Mutating a nanobody against a Polaribacter PqqD family protein

The target is a PqqD family protein from Polaribacter: MKFFINQHIISSPYSNELMIYDSLLNKYYLIKGNGKEIFTLINEGKSVNEICSSISDLYGNDLIIQKEVMKFIYSMEEKKIIKRE

The starting nanobody, numbered sequentially along its chain: QVQLQESGGGLVQPGGSLRLSCAASGDISPIVIMGWYRQSPGKQRELVATIFGRNPNNHVYSVKGRFTISRENAKNAWYLQMNSLKPEDTGVYYCHAALEENQPSWGQGTQVTVSS

Here is the predicted structure of the unmutated complex.
Amino acid sequence: MKFFINQHIISSPYSNELMIYDSLLNKYYLIKGNGKEIFTLINEGKSVNEICSSISDLYGNDLIIQKEVMKFIYSMEEKKIIKRE
Amino acid sequence: QVQLQESGGGLVQPGGSLRLSCAASGDISPIVIMGWYRQSPGKQRELVATIFGRNPNNHVYSVKGRFTISRENAKNAWYLQMNSLKPEDTGVYYCHAALEENQPSWGQGTQVTVSS
């Protein structure tokens, strides 16, 4: 399963966070912590399995961490920041 | 509150240039994103260019290479330089600011007409 960043979404560094601007809704979000890495991996064309593996390798292979990664990905989909291929 | 005032619109021939200006006043400290949108007749308002104002390098985004957004911090202003204008660029141009807590601010709009 693979996601892509929607065309109306523009991202920019913001201090040690990531700012996501939705140009259709005129709304921005600040992504903190590991969410930046997840967004970066999506932007690089990584699959959900590759993203989960990469985050689990960085922070230990914890099922709770993997569930939190998936929750964050689906939250971005719900906000229309990303879409499924 | 932030107030935005556009200037620089008008009538121009195809191939010509215009520079739009947006002056911000009031409490400008919460401005996070600044930009320009346009609305052509019968179409929805669309993004033209934006600056992420708190990015250390003033990260910019522009939909068209003929259009350049810039910022002048000393005047609390940002600009849209429009070159090689075409009739399809005709529309109302709005300056926009996104503030902290996702509070938007819009100018009243300035008409740009590209016609022979």
């Amino acid at each position: 399963m693979k996601f892509f960043i929607n065309q109306h979404i523009i991202s920019s560094p913001y201090s040690n966070e990531l700012m996501i601007y939705d140009s259709l809704l005129n709304k921005y979000y600040l992504i903190k912590g590991n969410g930046k890495e997840i967004f970066t991996l999506i932007n690089e064309g990584k699959s959900v399995n590759e993203i989960c593996s990469s985050i689990s390798d960085l922070y230990g292979n914890d099922l709770i961490i993997q569930k939190e990664v998936m929750k964050f990905i689906y939250s971005m989909e719900e906000k229309k920041i990303i879409k499924r291929e | 509150q932030v107030q935005l005032q556009e200037s620089g619109g008008g009538l121009v021939q195809p191939g010509g240039s215009l520079r739009l200006s947006c002056a911000a006043s009031g409490d400008i400290s919460p401005i996070v994103i600044m930009g320009w949108y346009r609305q052509s007749p019968g179409k929805q308002r669309e993004l033209v260019a934006t600056i992420f104002g708190r990015n250390p390098n003033n990260h910019v985004y522009s939909v068209k290479g003929r259009f350049t957004i810039s910022r002048e911090n000393a005047k609390n202003a940002w600009y849209l330089q429009m070159n090689s204008l075409k009739p399809e660029d005709t529309g109302v141009y709005y300056c926009h600011a996104a503030l902290e807590e996702n509070q938007p601010s819009w100018g009243q709009g300035t008409q740009v007409t590209v016609s022979s």

All structures and binding outcomes here are computed predictions, not measurements.

1. Problem: The nanobody's Asn102, in CDR3, rests against the target's Lys27 and Tyr28 and hydrogen-bonds to the Tyr28 backbone. Should asparagine 102 to methionine be avoided? Solution: Yes, predicted binding drops sharply, and no reliable bound arrangement emerges. Methionine has no amide, so losing that hydrogen bond is a likely cause.

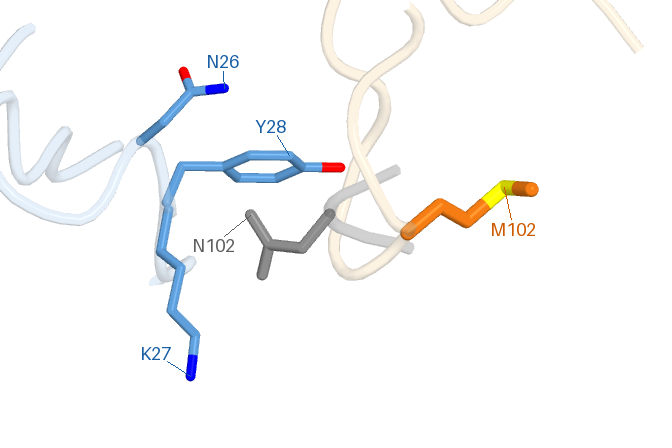
Asparagine 102 to methionine, with the old side chain in gray, the new one in orange and the target's Asn26, Lys27 and Tyr28 in blue. Only one of the repeated predictions is pictured each time, with dashes for its possible hydrogen bonds; a bond that most other predictions lack is treated as absent in the text.

2. Problem: Ile33, in CDR1, nestles against the target's Met19, Tyr21 and Tyr28. Would you keep isoleucine 33 to leucine or drop it? Solution: Drop it; predicted binding suffers, and the nanobody's placement becomes uncertain. Both side chains are hydrophobic and equal in size, which suggests that this patch is sensitive to shape.

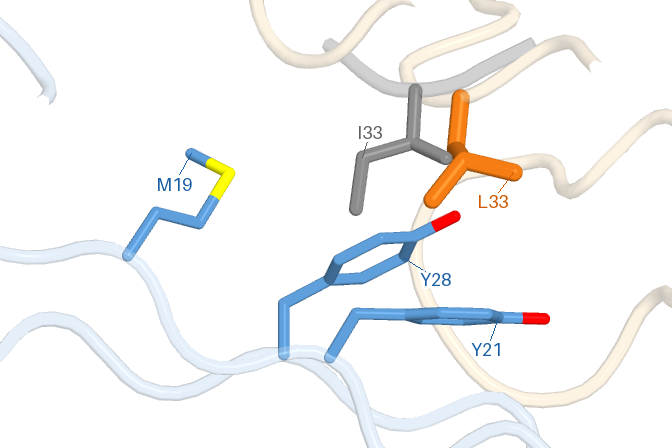
Isoleucine 33 to leucine, with the target's Met19, Tyr21 and Tyr28.

3. Problem: Val32, also in CDR1, touches the target's Met19 and Tyr28. Would skipping valine 32 to leucine mean missing a better binder? Solution: No, modelled binding declines steeply, leaving no trustworthy complex. The longer leucine may not fit the space that valine fills.

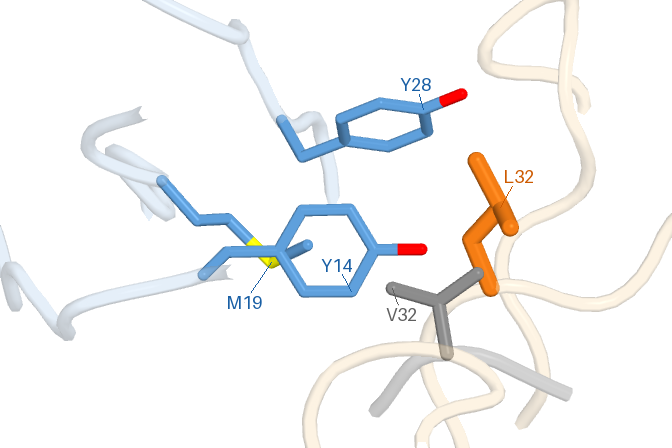
Valine 32 to leucine, with the target's Tyr14, Met19 and Tyr28.

4. Problem: Glu100, in CDR3, only grazes the target's Tyr28. How does glutamate 100 to tyrosine compare with the best design so far, still the starting nanobody? Solution: It is predicted to bind far more weakly, with no dependable placement. Such a faint original contact does not explain the loss, though the loop may rely on glutamate's charge.

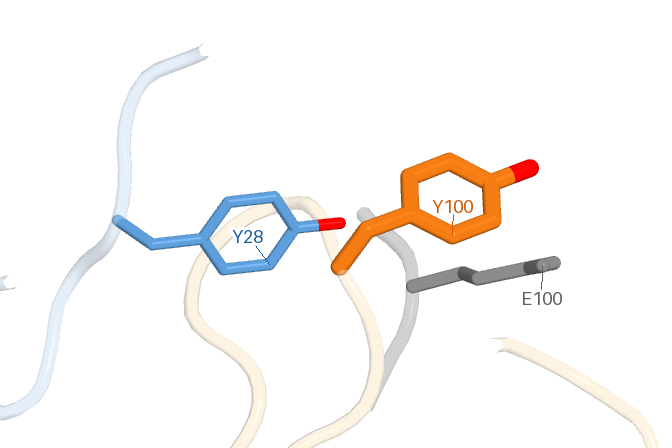
Glutamate 100 to tyrosine, laid onto the earlier design's pose, with the target's Tyr28.

5. Problem: His96, in CDR3, lightly touches the target's Tyr21 and Asn26. Would histidine 96 to glutamate disrupt binding? Solution: Yes, predicted binding is badly disrupted, and no convincing complex forms. A negative charge may be costly where the target partly shields it from water.

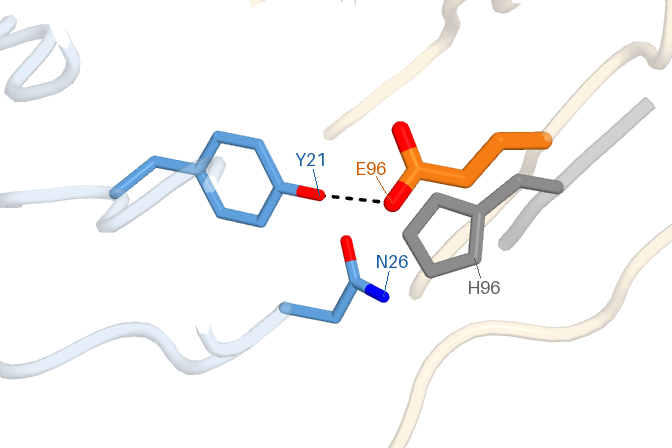
Histidine 96 to glutamate, with the target's Tyr21 and Asn26.

6. Problem: Isoleucine 33 to valine shortens the CDR1 side chain that meets the target's Met19, Tyr21 and Tyr28. Is this variant worth pursuing? Solution: No, it is expected to bind worse, and its contacts are uncertain. Valine keeps isoleucine's branching and leucine keeps its size, so the position seems to need both.

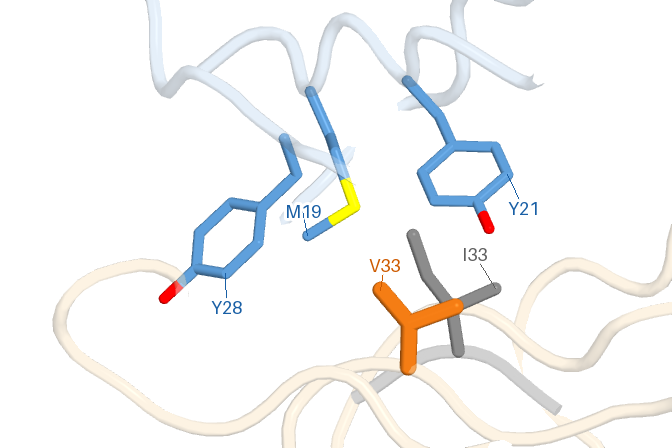
Isoleucine 33 to valine, with the target's Met19, Tyr21 and Tyr28.

7. Problem: Gly53, in CDR2, makes no lasting contact with the target. Should glycine 53 to isoleucine be avoided? Solution: No, it boosts predicted binding and is carried forward in the best design so far. Ile53 makes no lasting contact either, so contacts do not explain the gain. A less flexible residue may steady its neighbours Phe52 and Arg54, which do meet the target.

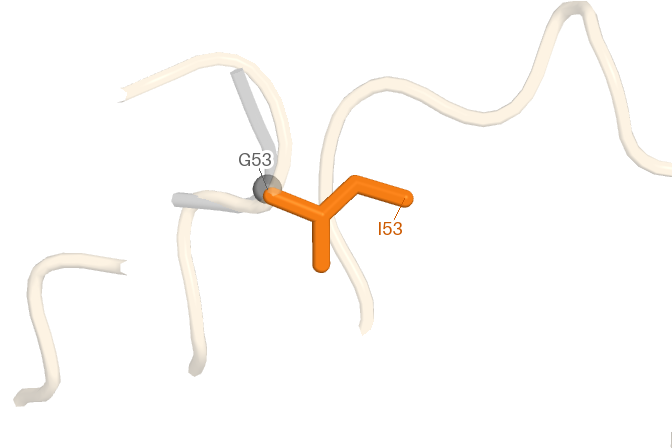
Glycine 53 to isoleucine, with no target residue close enough to draw.

8. Problem: Glutamate 100 to arginine reverses the charge of a CDR3 residue that brushes the target's Tyr28. Would you keep it or drop it? Solution: Drop it; predicted binding falls below that of the Ile53 design. Arg100 still brushes Tyr28, but the nanobody's Val32 loses the target's Met19, and its Asn55 loses hydrogen bonds to the target's Ser12 and Pro13. These losses in other loops suggest that the whole nanobody shifts.

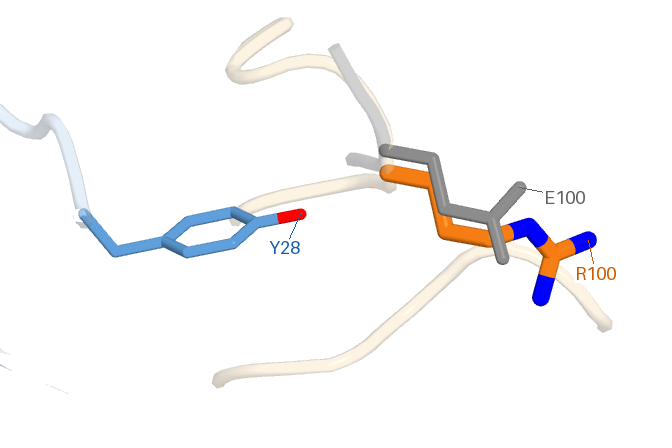
Glutamate 100 to arginine, with the target's Tyr28.

9. Problem: Glu101, in CDR3, scarcely reaches the target's Tyr28. Would leaving out glutamate 101 to glycine mean missing a better binder? Solution: No, predicted binding is about the same, and the mutation is not kept. Gly101 retains the faint contact, while the nanobody's Ile33 and His96 lose the target's Tyr28 and Asn26, respectively. This glutamate apparently contributes little.

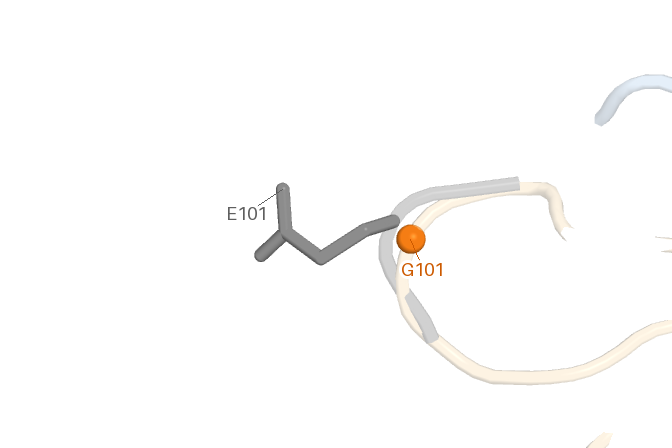
Glutamate 101 to glycine, with no target residue near enough to show.

10. Problem: Leu99, in CDR3, makes glancing contact with the target's Tyr28. How does leucine 99 to aspartate compare with the best design so far? Solution: It is predicted to bind more weakly. Asp99 has no stable target contact, and the nanobody's His96 loses the target's Asn26. In CDR2, Arg54 trades packing against the target's Tyr14 for Met19, and Pro56 picks up Tyr14. Leucine may help shape CDR3 and so set how the nanobody sits.

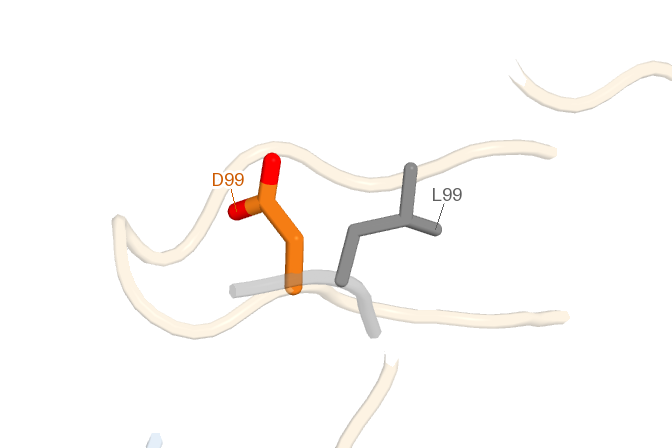
Leucine 99 to aspartate, with no target residue close enough to draw.

11. Problem: Arg54, in CDR2, lies against the target's Tyr14 and hydrogen-bonds to it. Would arginine 54 to threonine disrupt binding? Solution: Yes, modelled binding weakens. Thr54 touches Tyr14 without the hydrogen bond. The nanobody's Val32 also loses the target's Met19, and its Asn55 loses the bonds to the target's Ser12 and Pro13. Threonine is probably too short to hold the loop as arginine does.

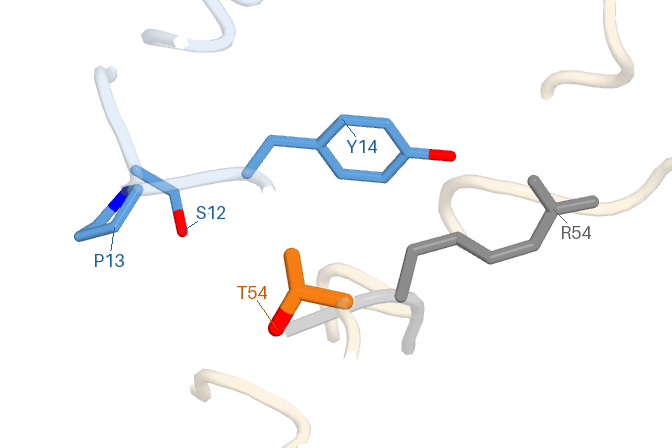
Arginine 54 to threonine, with the target's Ser12, Pro13 and Tyr14.

12. Problem: Asn55, in CDR2, hydrogen-bonds to the target's Ser12 and the backbone of its Pro13. Is asparagine 55 to tyrosine worth pursuing? Solution: No, it is expected to bind worse. Tyr55 instead leans on the target's Tyr14 and hydrogen-bonds to it through the nanobody backbone, while Val32 in CDR1 loses the target's Met19. The bulky ring seems to cost more in fit than its new contacts repay.

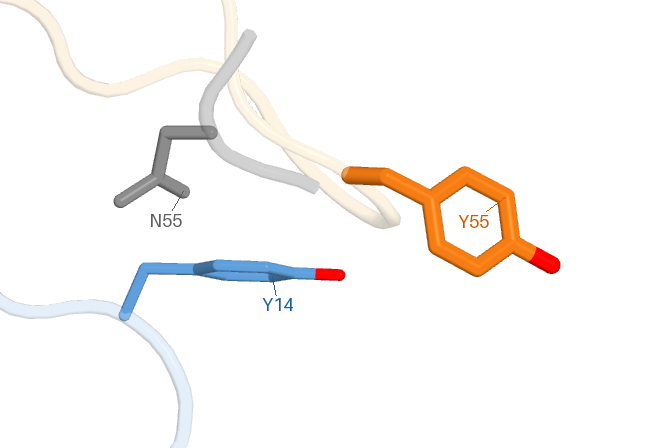
Asparagine 55 to tyrosine near the target's Tyr14, with the old binder laid onto the new pose.

13. Problem: Asparagine 102 to glutamine lengthens the CDR3 side chain that touches the target's Lys27 and Tyr28 and bonds to the Tyr28 backbone. Should it be avoided? Solution: Yes, predicted binding plunges, with no reliable complex. Glutamine keeps the amide yet fares badly, as methionine does, suggesting that the site needs asparagine's exact reach.

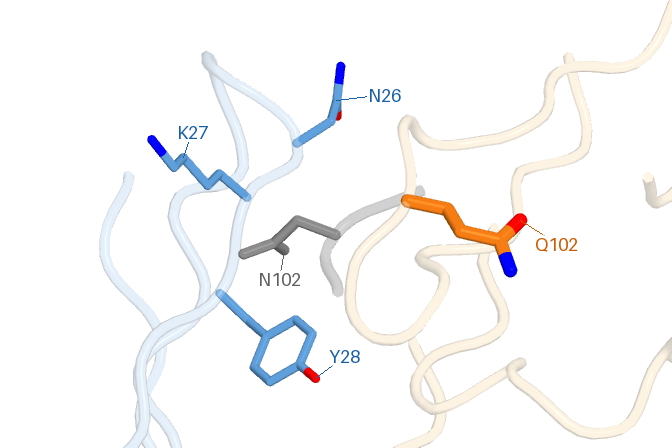
Asparagine 102 to glutamine, with the target's Asn26, Lys27 and Tyr28.

14. Problem: Leucine 99 to methionine changes a CDR3 residue that just skims the target's Tyr28. Would you keep it or drop it? Solution: Drop it; computed binding suffers greatly, and the nanobody cannot be placed with confidence. Contacts do not explain this. Since both aspartate and hydrophobic methionine fall short, leucine's branched shape may be what supports the loop.

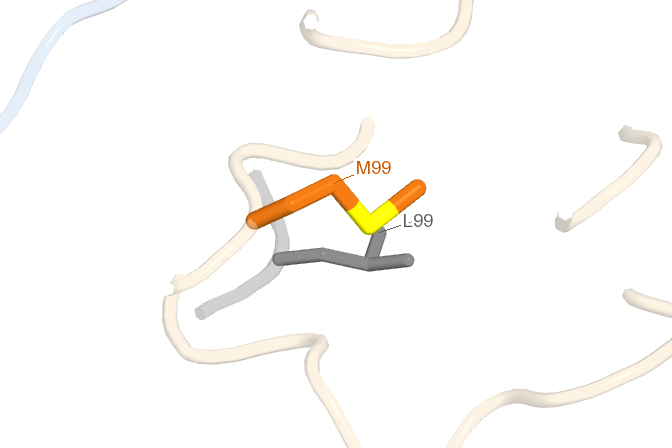
Leucine 99 to methionine, with no target residue near enough to show.

15. Problem: Glutamate 100 to methionine removes the charge from a CDR3 residue at the fringe of the target's Tyr28. Would passing it over mean missing a better binder? Solution: No, predicted binding declines sharply, and no clear placement remains. Tyrosine, arginine and methionine all remove a negative charge, which may help organize the loop or orient the nanobody.

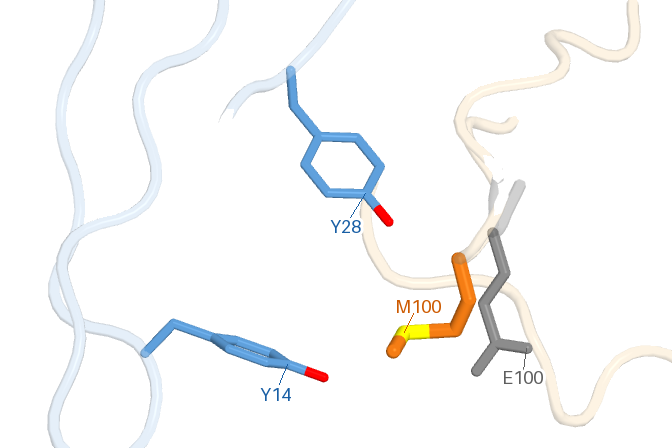
Glutamate 100 to methionine, with the target's Tyr14 and Tyr28.

16. Problem: Pro104, in CDR3, has no consistent contact with the target. How does proline 104 to glycine compare with the best design so far? Solution: It is predicted to bind more tightly and is kept. Gly104 has no consistent contact either, and the framework's Trp106 loses the target's Asn26, so contacts do not account for the gain. Removing proline's rigid ring may let CDR3 settle more comfortably.

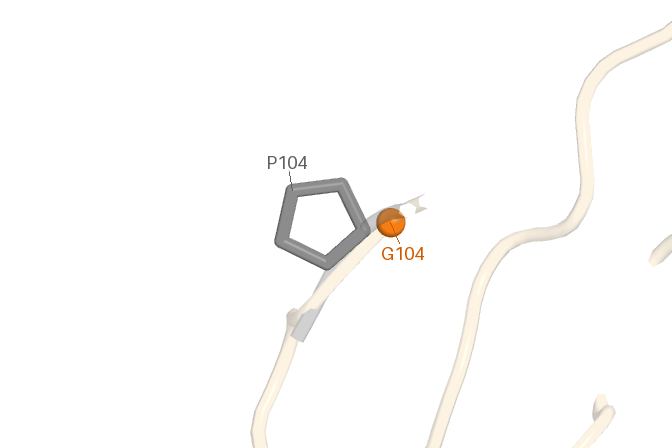
Proline 104 to glycine, with no target residue close enough to draw.

The best design overall combines glycine 53 to isoleucine with proline 104 to glycine. It is predicted to bind far better than the starting nanobody, with moderate confidence in the modelled interface.

Its sequence: QVQLQESGGGLVQPGGSLRLSCAASGDISPIVIMGWYRQSPGKQRELVATIFIRNPNNHVYSVKGRFTISRENAKNAWYLQMNSLKPEDTGVYYCHAALEENQGSWGQGTQVTVSS

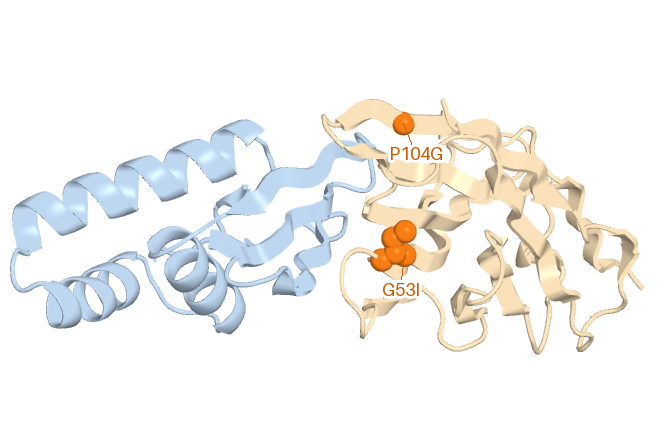
The final complex, with the target in pale blue, the nanobody in pale orange and the changes at positions 53 and 104 as orange spheres.

What does this target want from a binder? The predictions favor closely fitted hydrophobic side chains across its strands. The nanobody's aromatic Phe52 covers the target's Ile10, Ser12, Met19 and Tyr21. In CDR1, compact Val32 meets the target's Met19 and Tyr28, and branched Ile33 meets its Met19 and Tyr21. The framework's Leu47 and Tyr61 rest on the target's Ser23 and Ile10, respectively.

Around that core, the predictions favor well-placed polar groups, notably the short amide of the nanobody's Asn102 at the target's Tyr28 backbone. The framework's Tyr37 hydrogen-bonds to the target's Tyr21 and Asn26, and His59 in CDR2 bonds to its Ser12. The nanobody's His96 and long Arg54 lie against the target's Asn26 and Tyr14, respectively. Nanobody positions 37, 47, 52, 59 and 61 are never mutated here, so their importance is inferred from contacts alone.

The predictions argue against reshaping the nanobody's Val32, Ile33 or Asn102, making His96 acidic, shortening Arg54, or replacing Leu99 or Glu100, however little those last two touch the target. They also disfavor a bulky ring at position 55, although Asn55's hydrogen bonds are absent from the final model. They favor keeping the contact residues and tuning nearby loop positions, with isoleucine at 53 and glycine at 104.